Antibody variants against a probable Fe(2+)-trafficking protein

The surface covered by this antibody Fv was a mostly helical face of a probable Fe(2+)-trafficking protein from Chloroflexota. Leucines and aromatic rings were exposed there, along with glutamines and acidic side chains that continued into a neighboring loop.

Target sequence: MTRETKTITVVQCVKLGQELPALDRPPFPGPLGQRIYDEISKYAYSQWQDQARLLINHYGLNMADPRSQEFLFEQMEAFLFDEGSGAAVAGAPVAGGKGGPARK

Starting antibody sequences: VH: QVQLVQSGAEVKKPGASVKVSCKAFGYTFTIYSIHWVRQAPGQGLEWVGWISPKLDITNYAQKFQGRVTMTRDTSISTAYMELSRLRSDDTAVYYCARFTWKHAALDIWGQGTMVTVSS VL: DIQMTQSPSSVSASVGDRVTIACRASESIGNYFNWYQQRPGKAPQLLIYAVSKLQSGVPSRFSGSGSGTDFTLTINSLQPEDFATYYCQQTFYSTFTFGGGTKLEIK

In silico complex, binder last:
Amino acid sequence: MTRETKTITVVQCVKLGQELPALDRPPFPGPLGQRIYDEISKYAYSQWQDQARLLINHYGLNMADPRSQEFLFEQMEAFLFDEGSGAAVAGAPVAGGKGGPARK
Amino acid sequence: QVQLVQSGAEVKKPGASVKVSCKAFGYTFTIYSIHWVRQAPGQGLEWVGWISPKLDITNYAQKFQGRVTMTRDTSISTAYMELSRLRSDDTAVYYCARFTWKHAALDIWGQGTMVTVSS
Amino acid sequence: DIQMTQSPSSVSASVGDRVTIACRASESIGNYFNWYQQRPGKAPQLLIYAVSKLQSGVPSRFSGSGSGTDFTLTINSLQPEDFATYYCQQTFYSTFTFGGGTKLEIK
């Protein structure tokens, strides 16, 4: 390429209800990570990261513990997609997602 | 429809224990913490504690440490609060409420359970 | 342990009035601050979350403002159904705290 252009990919962010800059890549592998990449802006994901720090401290989560990891992922899905919004993906833990998130 | 339905009113004597139930409908019970809040007649809201149904961990207000036990049965989507060594000043309506990190708030409340402690 | 100090403890006002209710946290709690409405004989209901965001179904005459430690609930053009007790709450720490409540009486 004779000219390098920085492209800003956007998504229609279901959490924030508008078209906003996307994440650079899926935050983790699997269907939930892909859905976040497709539907959640970097700003909404950053809001989740701030919330996650408080939540980890609130419950005293040990992030080496699989139960704590699973709990955190369930909280992330609810935060981003409206309380188990049907983002029930193949391979997700038994606790299920629900229908798609409501737009705001 | 999302709701929390609590067990019926209780009348107890001083020194007894009471166990209030709170059954969740219309959402995945294990995603949200259940909080217990009480209100003595004519008084304000007083936070008692919370339980995480998924993690089976609890946190109690210091005032209730040693007298309250919060439990749950995830197979029937039900949380419980047991308060022991009851006194007359434990007379109150006891509410359960769902906490969502989406809003960082108690967004759904049960109807309340009146517990009366009298000699 | 965070203290939430709510004032006034009661207020009487007429339909159509503008009413403000104050709540002060004993230390900074960011935007982890909520208002609840409790009508007589009913369970509390979430009114405002994150300082200023209206819960679904809440009329636009309600508004919240503030930051850090000082927060305000405002009701513009008071209606008869607004007769209730209002509670502030912090959810910043793992031990939640409510204010003492403000009883709003309609003249």
């Amino acid at each position: 390429m004779t000219r390098e252009t920085k492209t800003i990919t956007v998504v229609q962010c279901v959490k924030l209800g508008q078209e906003l800059p996307a994440l650079d890549r899926p935050p983790f592998p699997g269907p939930l990570g892909q859905r976040i990449y497709d539907e959640i802006s970097k700003y909404a994901y950053s809001q989740w990261q701030d919330q996650a720090r408080l939540l980890i401290n609130h419950y005293g989560l040990n992030m080496a513990d699989p139960r704590s990891q699973e709990f955190l992922f369930e909280q992330m899905e609810a935060f981003l997609f409206d309380e188990g919004s049907g983002a029930a993906v193949a391979g997700a833990p038994v606790a299920g997602g629900k229908g798609g998130p409501a737009r705001k | 429809q999302v709701q929390l339905v609590q067990s019926g009113a209780e009348v107890k004597k001083p020194g007894a224990s009471v166990k209030v139930s709170c059954k969740a409908f219309g959402y995945t019970f294990t995603i949200y913490s259940i909080h217990w809040v009480r209100q003595a007649p004519g008084q304000g809201l007083e936070w008692v504690g919370w339980i995480s149904p998924k993690l089976d961990i609890t946190n109690y207000a210091q005032k209730f440490q040693g007298r309250v036990t919060m439990t749950r049965d995830t197979s029937i989507s039900t949380a419980y609060m047991e308060l022991s060594r009851l006194r007359s000043d434990d007379t109150a309506v006891y509410y359960c409420a769902r906490f969502t990190w989406k809003h960082a708030a108690l967004d759904i409340w049960g109807q309340g359970t009146m517990v009366t402690v009298s000699s | 342990d965070i203290q939430m100090t709510q004032s006034p403890s009661s207020v009487s006002a007429s339909v159509g009035d503008r009413v403000t209710i104050a709540c002060r946290a004993s230390e900074s709690i960011g935007n982890y601050f909520n208002w609840y409405q409790q009508r007589p004989g009913k369970a509390p209901q979430l009114l405002i979350y994150a300082v200023s965001k209206l819960q679904s179904g809440v009329p636009s005459r309600f508004s919240g403002s503030g930051s850090g430690t000082d927060f305000t609930l405002t009701i513009n053009s008071l209606q008869p159904e607004d007769f209730a007790t209002y509670y502030c709450q912090q959810t910043f720490y793992s031990t939640f705290t409510f204010g003492g409540g403000t009883k709003l009486e309609i003249k």

Antibody residues are marked HC (heavy chain) or LC (light chain), and unmarked residues belong to the target. Numbering is sequential along each chain. All structures and binding effects described here came from computation rather than measurement.

In the starting model, HC Trp101 of CDR-H3 lay against target Gln51, Leu54, Leu55, His58 and Tyr59. CDR-H2 covered Tyr59 and Phe71, while the light chain met Leu54 and His58. HC Lys54 formed salt bridges with Glu70 and Glu74, and HC Lys102 paired with Asp82. Each design was built on and compared with the reference, meaning the best antibody up to that point.

1. Changing HC Ser33 to Arg and LC Tyr49 to Arg left predicted binding about the same. In CDR-H1, the serine had hydrogen-bonded to Tyr59. The arginine instead formed salt bridges with Asp38 and Glu39, with the antibody in a different pose. LC Arg49 grazed target Arg103 from a framework position that had lacked steady contact. The new charge pairs came with no net advantage, and the starting antibody remained the reference.

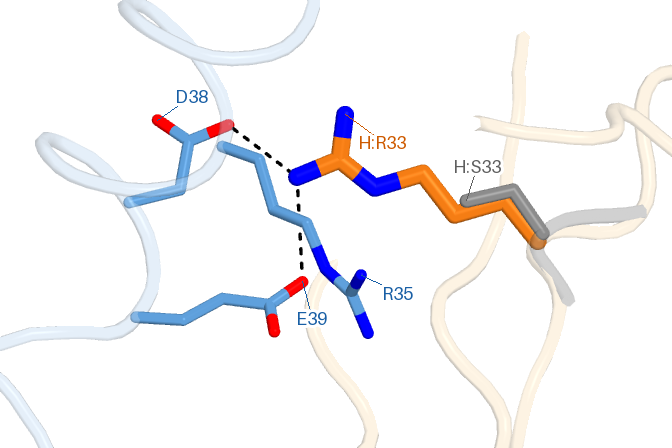
HC Ser33 to Arg near target Arg35, Asp38 and Glu39, overlaid in the new pose, with the old side chain gray, the new one orange and target residues blue. Dashes in these pictures mark polar contacts in a single prediction; the text counts only contacts that most of the models share.

2. The design with HC Lys54 to Leu and HC Leu55 to Asn ranked lower and was dropped. These CDR-H2 residues had both rested on Phe71, with the lysine also pairing with Glu70 and Glu74 and the leucine touching Tyr59. The variant could not be placed reliably, but losing a complementary charge and a nonpolar contact was a plausible cause.

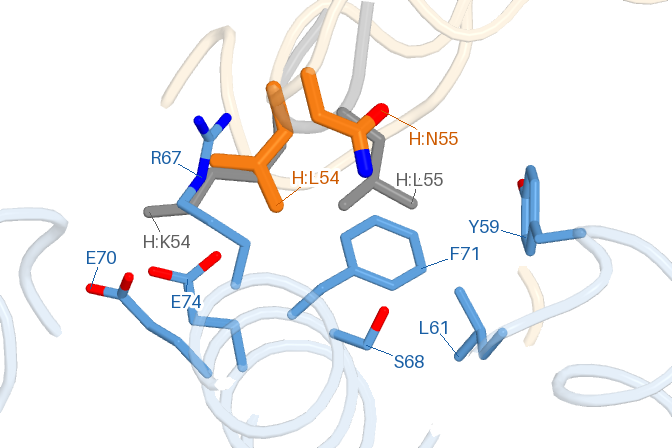
HC Lys54 to Leu and HC Leu55 to Asn, overlaid on the reference pose near target Tyr59, Glu70, Phe71 and Glu74.

3. Together, HC Arg98 to Ser, LC Tyr93 to Lys and LC Phe96 to Glu were predicted to strengthen binding. HC position 98 lost a faint contact with Glu83, LC position 93 still only brushed His58, and LC Glu96 gave up the phenylalanine's packing on His58. As the pose shifted, however, LC Phe92 settled against Leu54, and both LC Phe92 and LC Ser94 gained backbone hydrogen bonds to His58. The benefit may have come from this reseating of CDR-L3, although no single change could be credited. All three were carried forward.

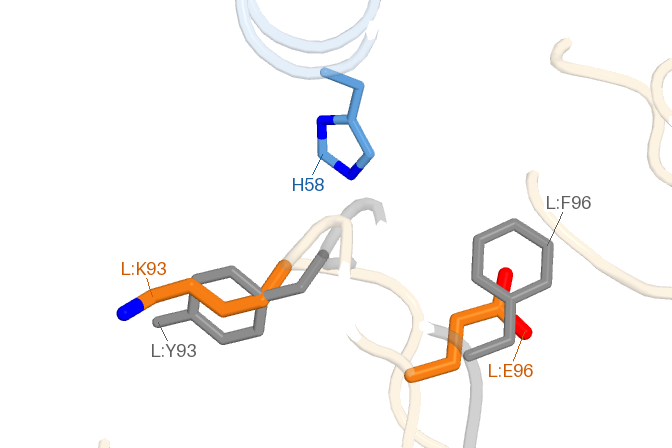
LC Tyr93 to Lys and LC Phe96 to Glu beside target His58.

4. With HC Ser33 to Lys and HC Leu55 to Pro, the antibody was predicted to bind far worse. The serine had lightly touched Tyr59, and the leucine had leaned on Phe71. No dependable pose emerged. Proline restricts the backbone and may have distorted CDR-H2, while lysine may have fitted poorly beside Tyr59. Neither change was kept.

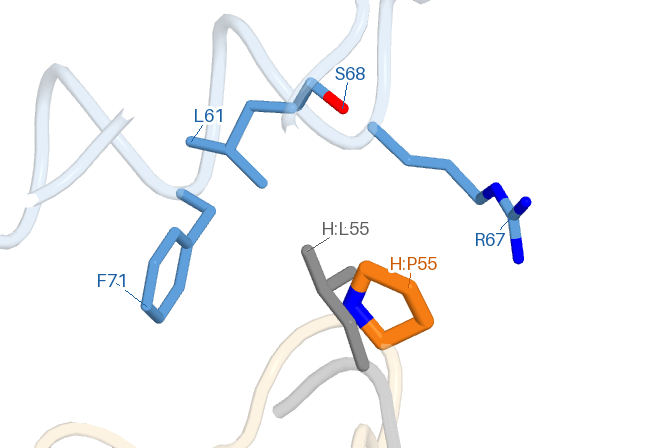
HC Leu55 to Pro, overlaid on the reference pose near target Leu61, Arg67, Ser68 and Phe71.

5. Combining HC Ser52 to Ile with LC Ser94 to Gly was inferior by the score. The isoleucine kept the serine's contact with Tyr59 and also reached Phe71, while the glycine retained the backbone hydrogen bond to His58 but lost the packing. The shifted pose added contacts elsewhere, including HC Leu55 with Arg67, yet HC Trp101 came away from Leu54 and His58, and HC Ile57 from Tyr59. Those losses apparently outweighed the gains, and the reference stood.

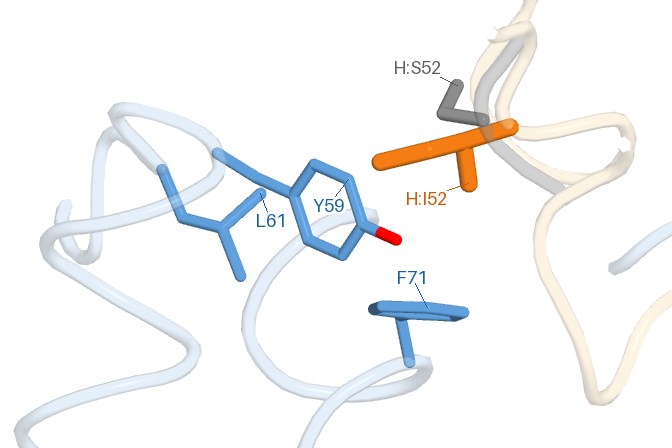
HC Ser52 to Ile, overlaid in the new pose with target Tyr59, Leu61 and Phe71.

6. Changing HC Tyr32 to Asn and HC Ser98 back to Arg gave a design that ranked higher and became the reference. The CDR-H1 tyrosine had only skimmed Glu83, and neither new side chain held a steady target contact. The pose shifted, but the contacts did not explain the improvement.

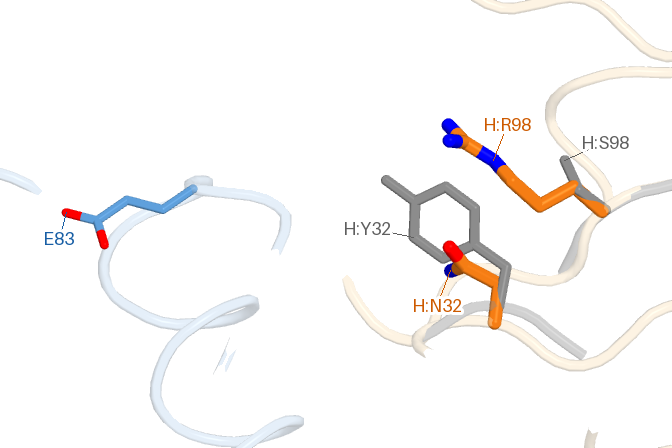
HC Tyr32 to Asn and HC Ser98 to Arg with target Glu83.

7. The combination of HC Ile57 to Thr, LC Gly30 to Asn and LC Thr91 to Ser was predicted to be harmful. The smaller, more polar threonine lost the isoleucine's packing on Tyr59. LC Ser91 lost a marginal contact with His58, and LC position 30 had no steady partner before or after. Hydrogen bonds from LC Tyr32 to Gln51 and from the LC Phe92 backbone to His58 also disappeared, so either chain could have been responsible. The design was set aside.

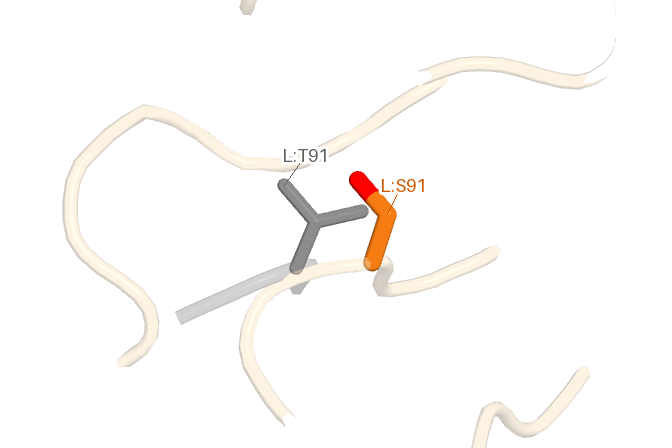
LC Thr91 to Ser, with no target residue near enough to draw.

8. The design carrying HC Trp101 to Asp and LC Ser94 to Phe ranked far lower and was discarded. The tryptophan had spread across Gln51, Leu54, Leu55 and His58 and hydrogen-bonded to Tyr59, while the serine had fitted against His58. The variant had no trustworthy pose. A small, charged aspartate was probably a poor substitute for an indole beside leucines, and phenylalanine may have crowded His58.

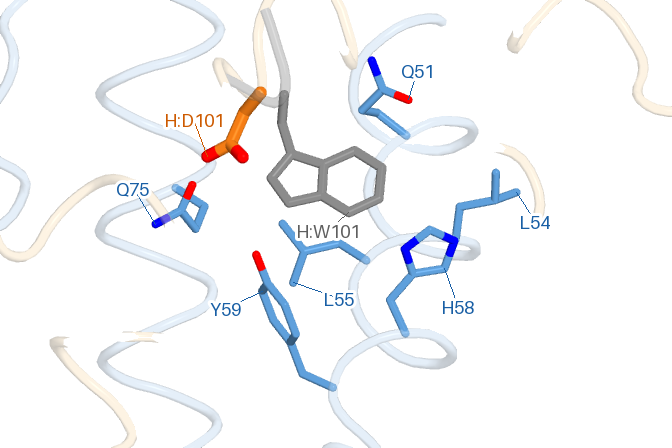
HC Trp101 to Asp, overlaid on the reference pose near target Gln51, Leu54, Leu55, His58 and Tyr59.

9. At the same positions, HC Trp101 to Gln and LC Ser94 to His were predicted to weaken binding greatly. Again the antibody could not be placed with confidence, and the reference stayed. Since glutamine is neutral, the loss of the broad aromatic surface explained both results better than charge alone did. However, both designs also enlarged LC Ser94, so the two effects could not be separated.

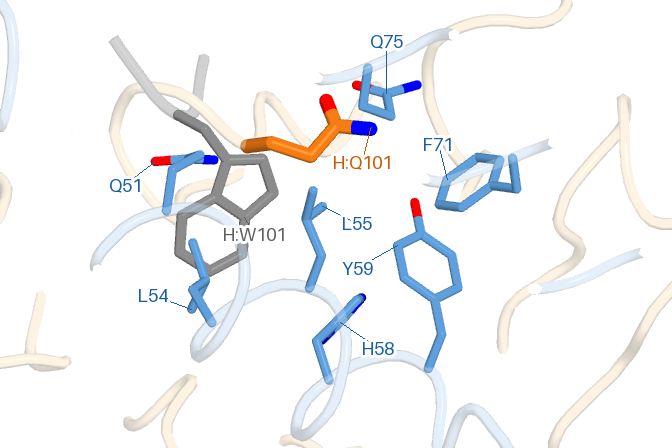
HC Trp101 to Gln among target Gln51, Leu54, Leu55, His58 and Tyr59.

10. Pairing HC Lys54 to His with HC Leu55 to Glu was far inferior by the score. The histidine lay against Leu61, Arg67, Ser68 and Phe71, but the salt bridges to Glu70 and Glu74 were gone. The glutamate traded the leucine's contact with Phe71 for a salt bridge to Arg67, which put it close to the like charge of Asp65. HC Ile57 also left Tyr59. A more negative loop seemed ill suited to this largely acidic region, and the changes were dropped.

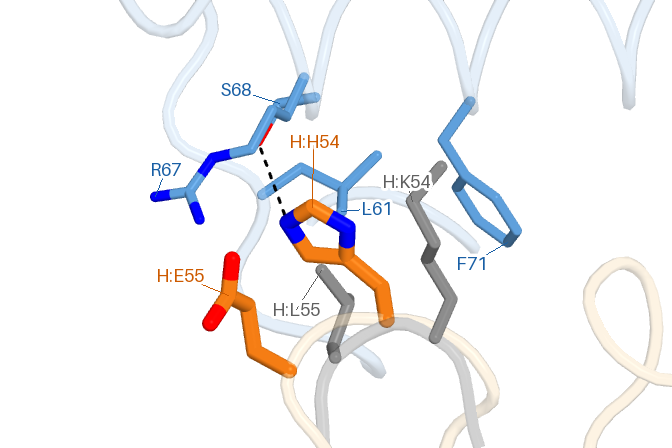
HC Lys54 to His and HC Leu55 to Glu, overlaid in the new pose with target Leu61, Arg67, Ser68 and Phe71.

11. An antibody with HC Ser52 to Lys and HC Lys102 to Asn was predicted to bind much worse and was not retained. The serine had just reached Phe71, and the CDR-H3 lysine had formed a salt bridge with Asp82. The new pose was too uncertain to interpret. Removing that charge pair, crowding CDR-H2 with a long side chain, or both could have accounted for the result.

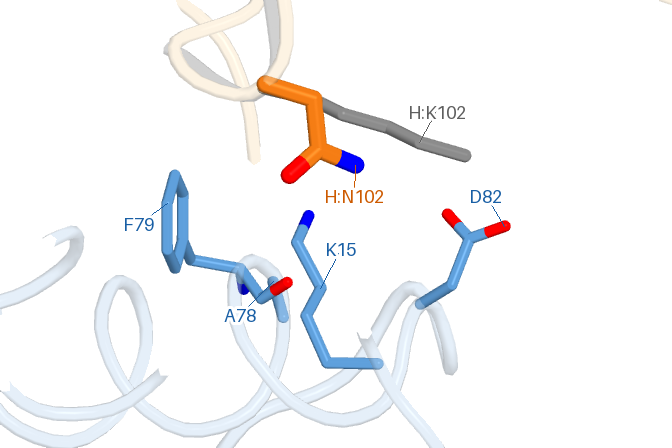
HC Lys102 to Asn, overlaid on the reference pose near target Lys15, Ala78, Phe79 and Asp82.

12. In CDR-L3, LC Thr91 to Lys and LC Lys93 to Leu were predicted to weaken binding. Both positions only grazed His58 before and after, so the effect was probably indirect. In the shifted pose, HC Ser52 gained contact with Tyr59 and HC Leu55 with Leu61, but Gln51 lost its packing and backbone hydrogen bond with HC Trp101, as well as its hydrogen bond with LC Tyr32. The reference was unchanged.

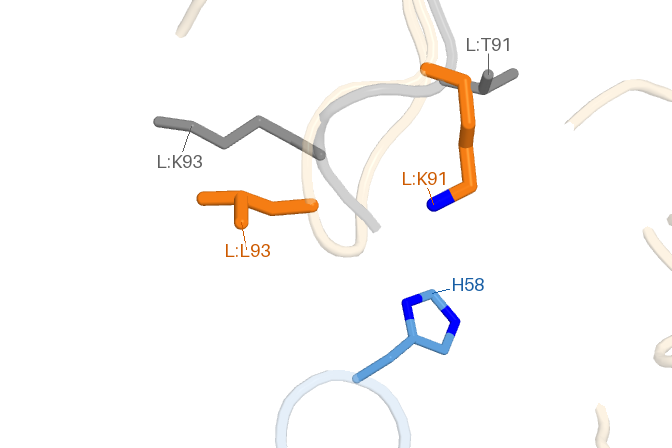
LC Thr91 to Lys and LC Lys93 to Leu, overlaid in the new pose beside target His58.

13. With HC Trp50 to Thr and HC Lys54 to Leu, the design ranked much lower and was set aside. The tryptophan had rested against Tyr59, and the lysine had bridged Glu70 and Glu74. No reliable pose was found, but threonine offers far less surface than an indole and leucine cannot pair with acids, so CDR-H2 had likely lost both kinds of grip.

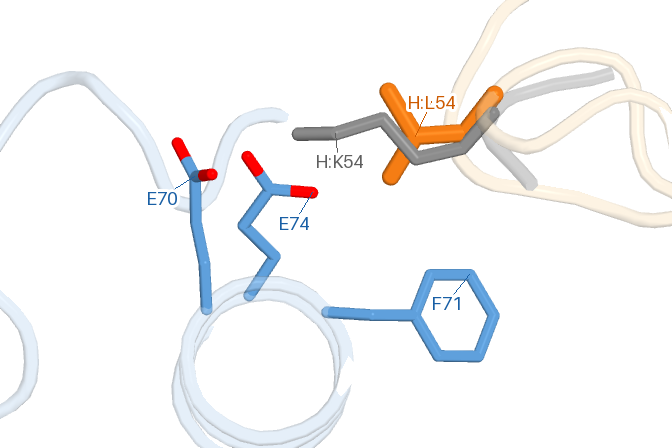
HC Lys54 to Leu, overlaid on the reference pose near target Glu70, Phe71 and Glu74.

14. The changes HC Thr28 to Ser and HC Lys102 to Arg were predicted to be helpful, and both entered the reference. Where the lysine had formed a salt bridge with Asp82, the arginine lay along Lys15, Asp82 and Glu83 and hydrogen-bonded to the Phe79 backbone. HC position 28 swapped faint contacts with Gly84 and Ser85 for a brush with Val89. Elsewhere, LC Tyr32 gained packing on Gln51, while HC Ser33 lost its hydrogen bond to Tyr59. Arginine's flat guanidinium group may have fitted this site better, though its contribution was not isolated.

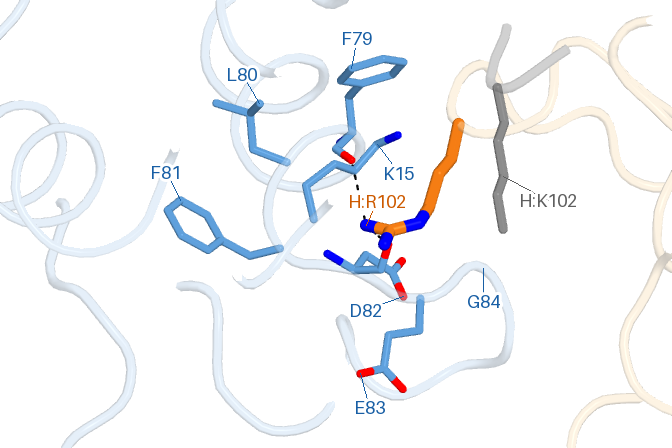
HC Lys102 to Arg among target Lys15, Phe79, Asp82 and Glu83.

15. After HC Ile57 to Val and HC Arg102 to Lys, the antibody was predicted to bind worse. The shorter valine scarcely reached Tyr59. The lysine recovered the Asp82 salt bridge but gave up Lys15, Phe79 and Glu83, and LC Tyr32 no longer rested on Gln51. Both changes preserved chemical class, which suggested that reach and shape mattered too. Neither was kept.

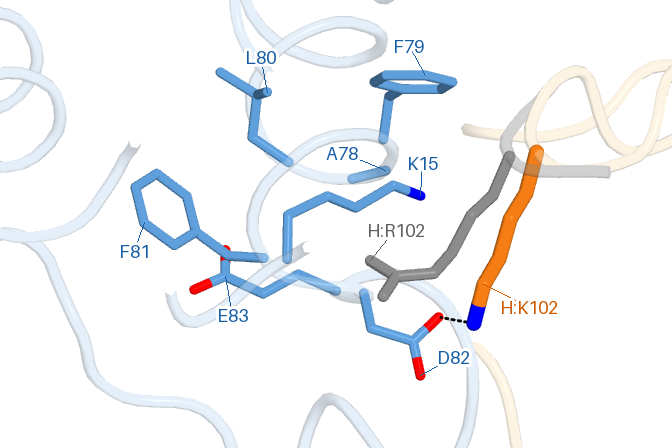
HC Arg102 to Lys with target Lys15, Phe79, Asp82 and Glu83.

16. The design combining HC Ile57 to Thr, HC Arg102 to Phe and LC Asn31 to Asp ranked far lower, leaving the reference in place. The isoleucine had covered Tyr59 and the arginine had engaged the Asp82 loop, whereas the asparagine had no steady partner. The variant could not be positioned reliably. Phenylalanine has neither a charge nor a side-chain hydrogen bond donor, which probably compounded a poorer fit at Tyr59.

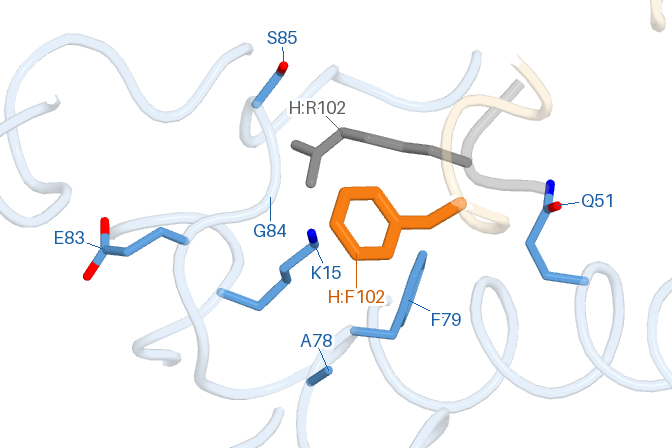
HC Arg102 to Phe near target Lys15, Phe79, Glu83 and Gly84.

Design 14 was the best overall and ranked far higher than the start, with moderate confidence in its predicted interface. It differed from the start by HC Thr28 to Ser, HC Tyr32 to Asn, HC Lys102 to Arg, LC Tyr93 to Lys and LC Phe96 to Glu.

Final antibody sequences: VH: QVQLVQSGAEVKKPGASVKVSCKAFGYSFTINSIHWVRQAPGQGLEWVGWISPKLDITNYAQKFQGRVTMTRDTSISTAYMELSRLRSDDTAVYYCARFTWRHAALDIWGQGTMVTVSS VL: DIQMTQSPSSVSASVGDRVTIACRASESIGNYFNWYQQRPGKAPQLLIYAVSKLQSGVPSRFSGSGSGTDFTLTINSLQPEDFATYYCQQTFKSTETFGGGTKLEIK

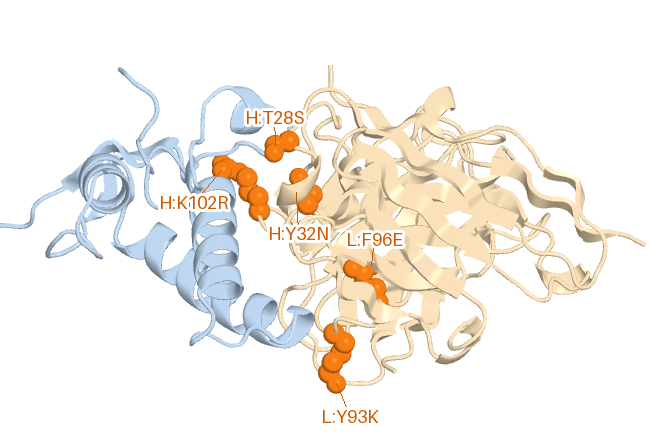
The final complex, with the target pale blue, the antibody pale orange and side chains that differ from the start as orange spheres.

Because the changes came in groups, the preferences at single positions are inferences. The predictions favored a large aromatic at HC 101, with tryptophan spanning target Gln51, Leu54, Leu55, His58 and Tyr59. They also favored nonpolar cover of Tyr59 and Phe71 by HC Trp50, HC Leu55 and HC Ile57. Positive charge suited the acidic flanks, with lysine at HC 54 facing Glu70 and Glu74, and arginine at HC 102 beside Asp82 and Glu83. Support came from LC Tyr32 at Gln51 and from the CDR-L3 backbone at His58. The predictions argued against shrinking the nonpolar side chains, removing either positive charge, placing proline or a polar residue at HC 55, enlarging HC Ser52 or replacing LC Ser94.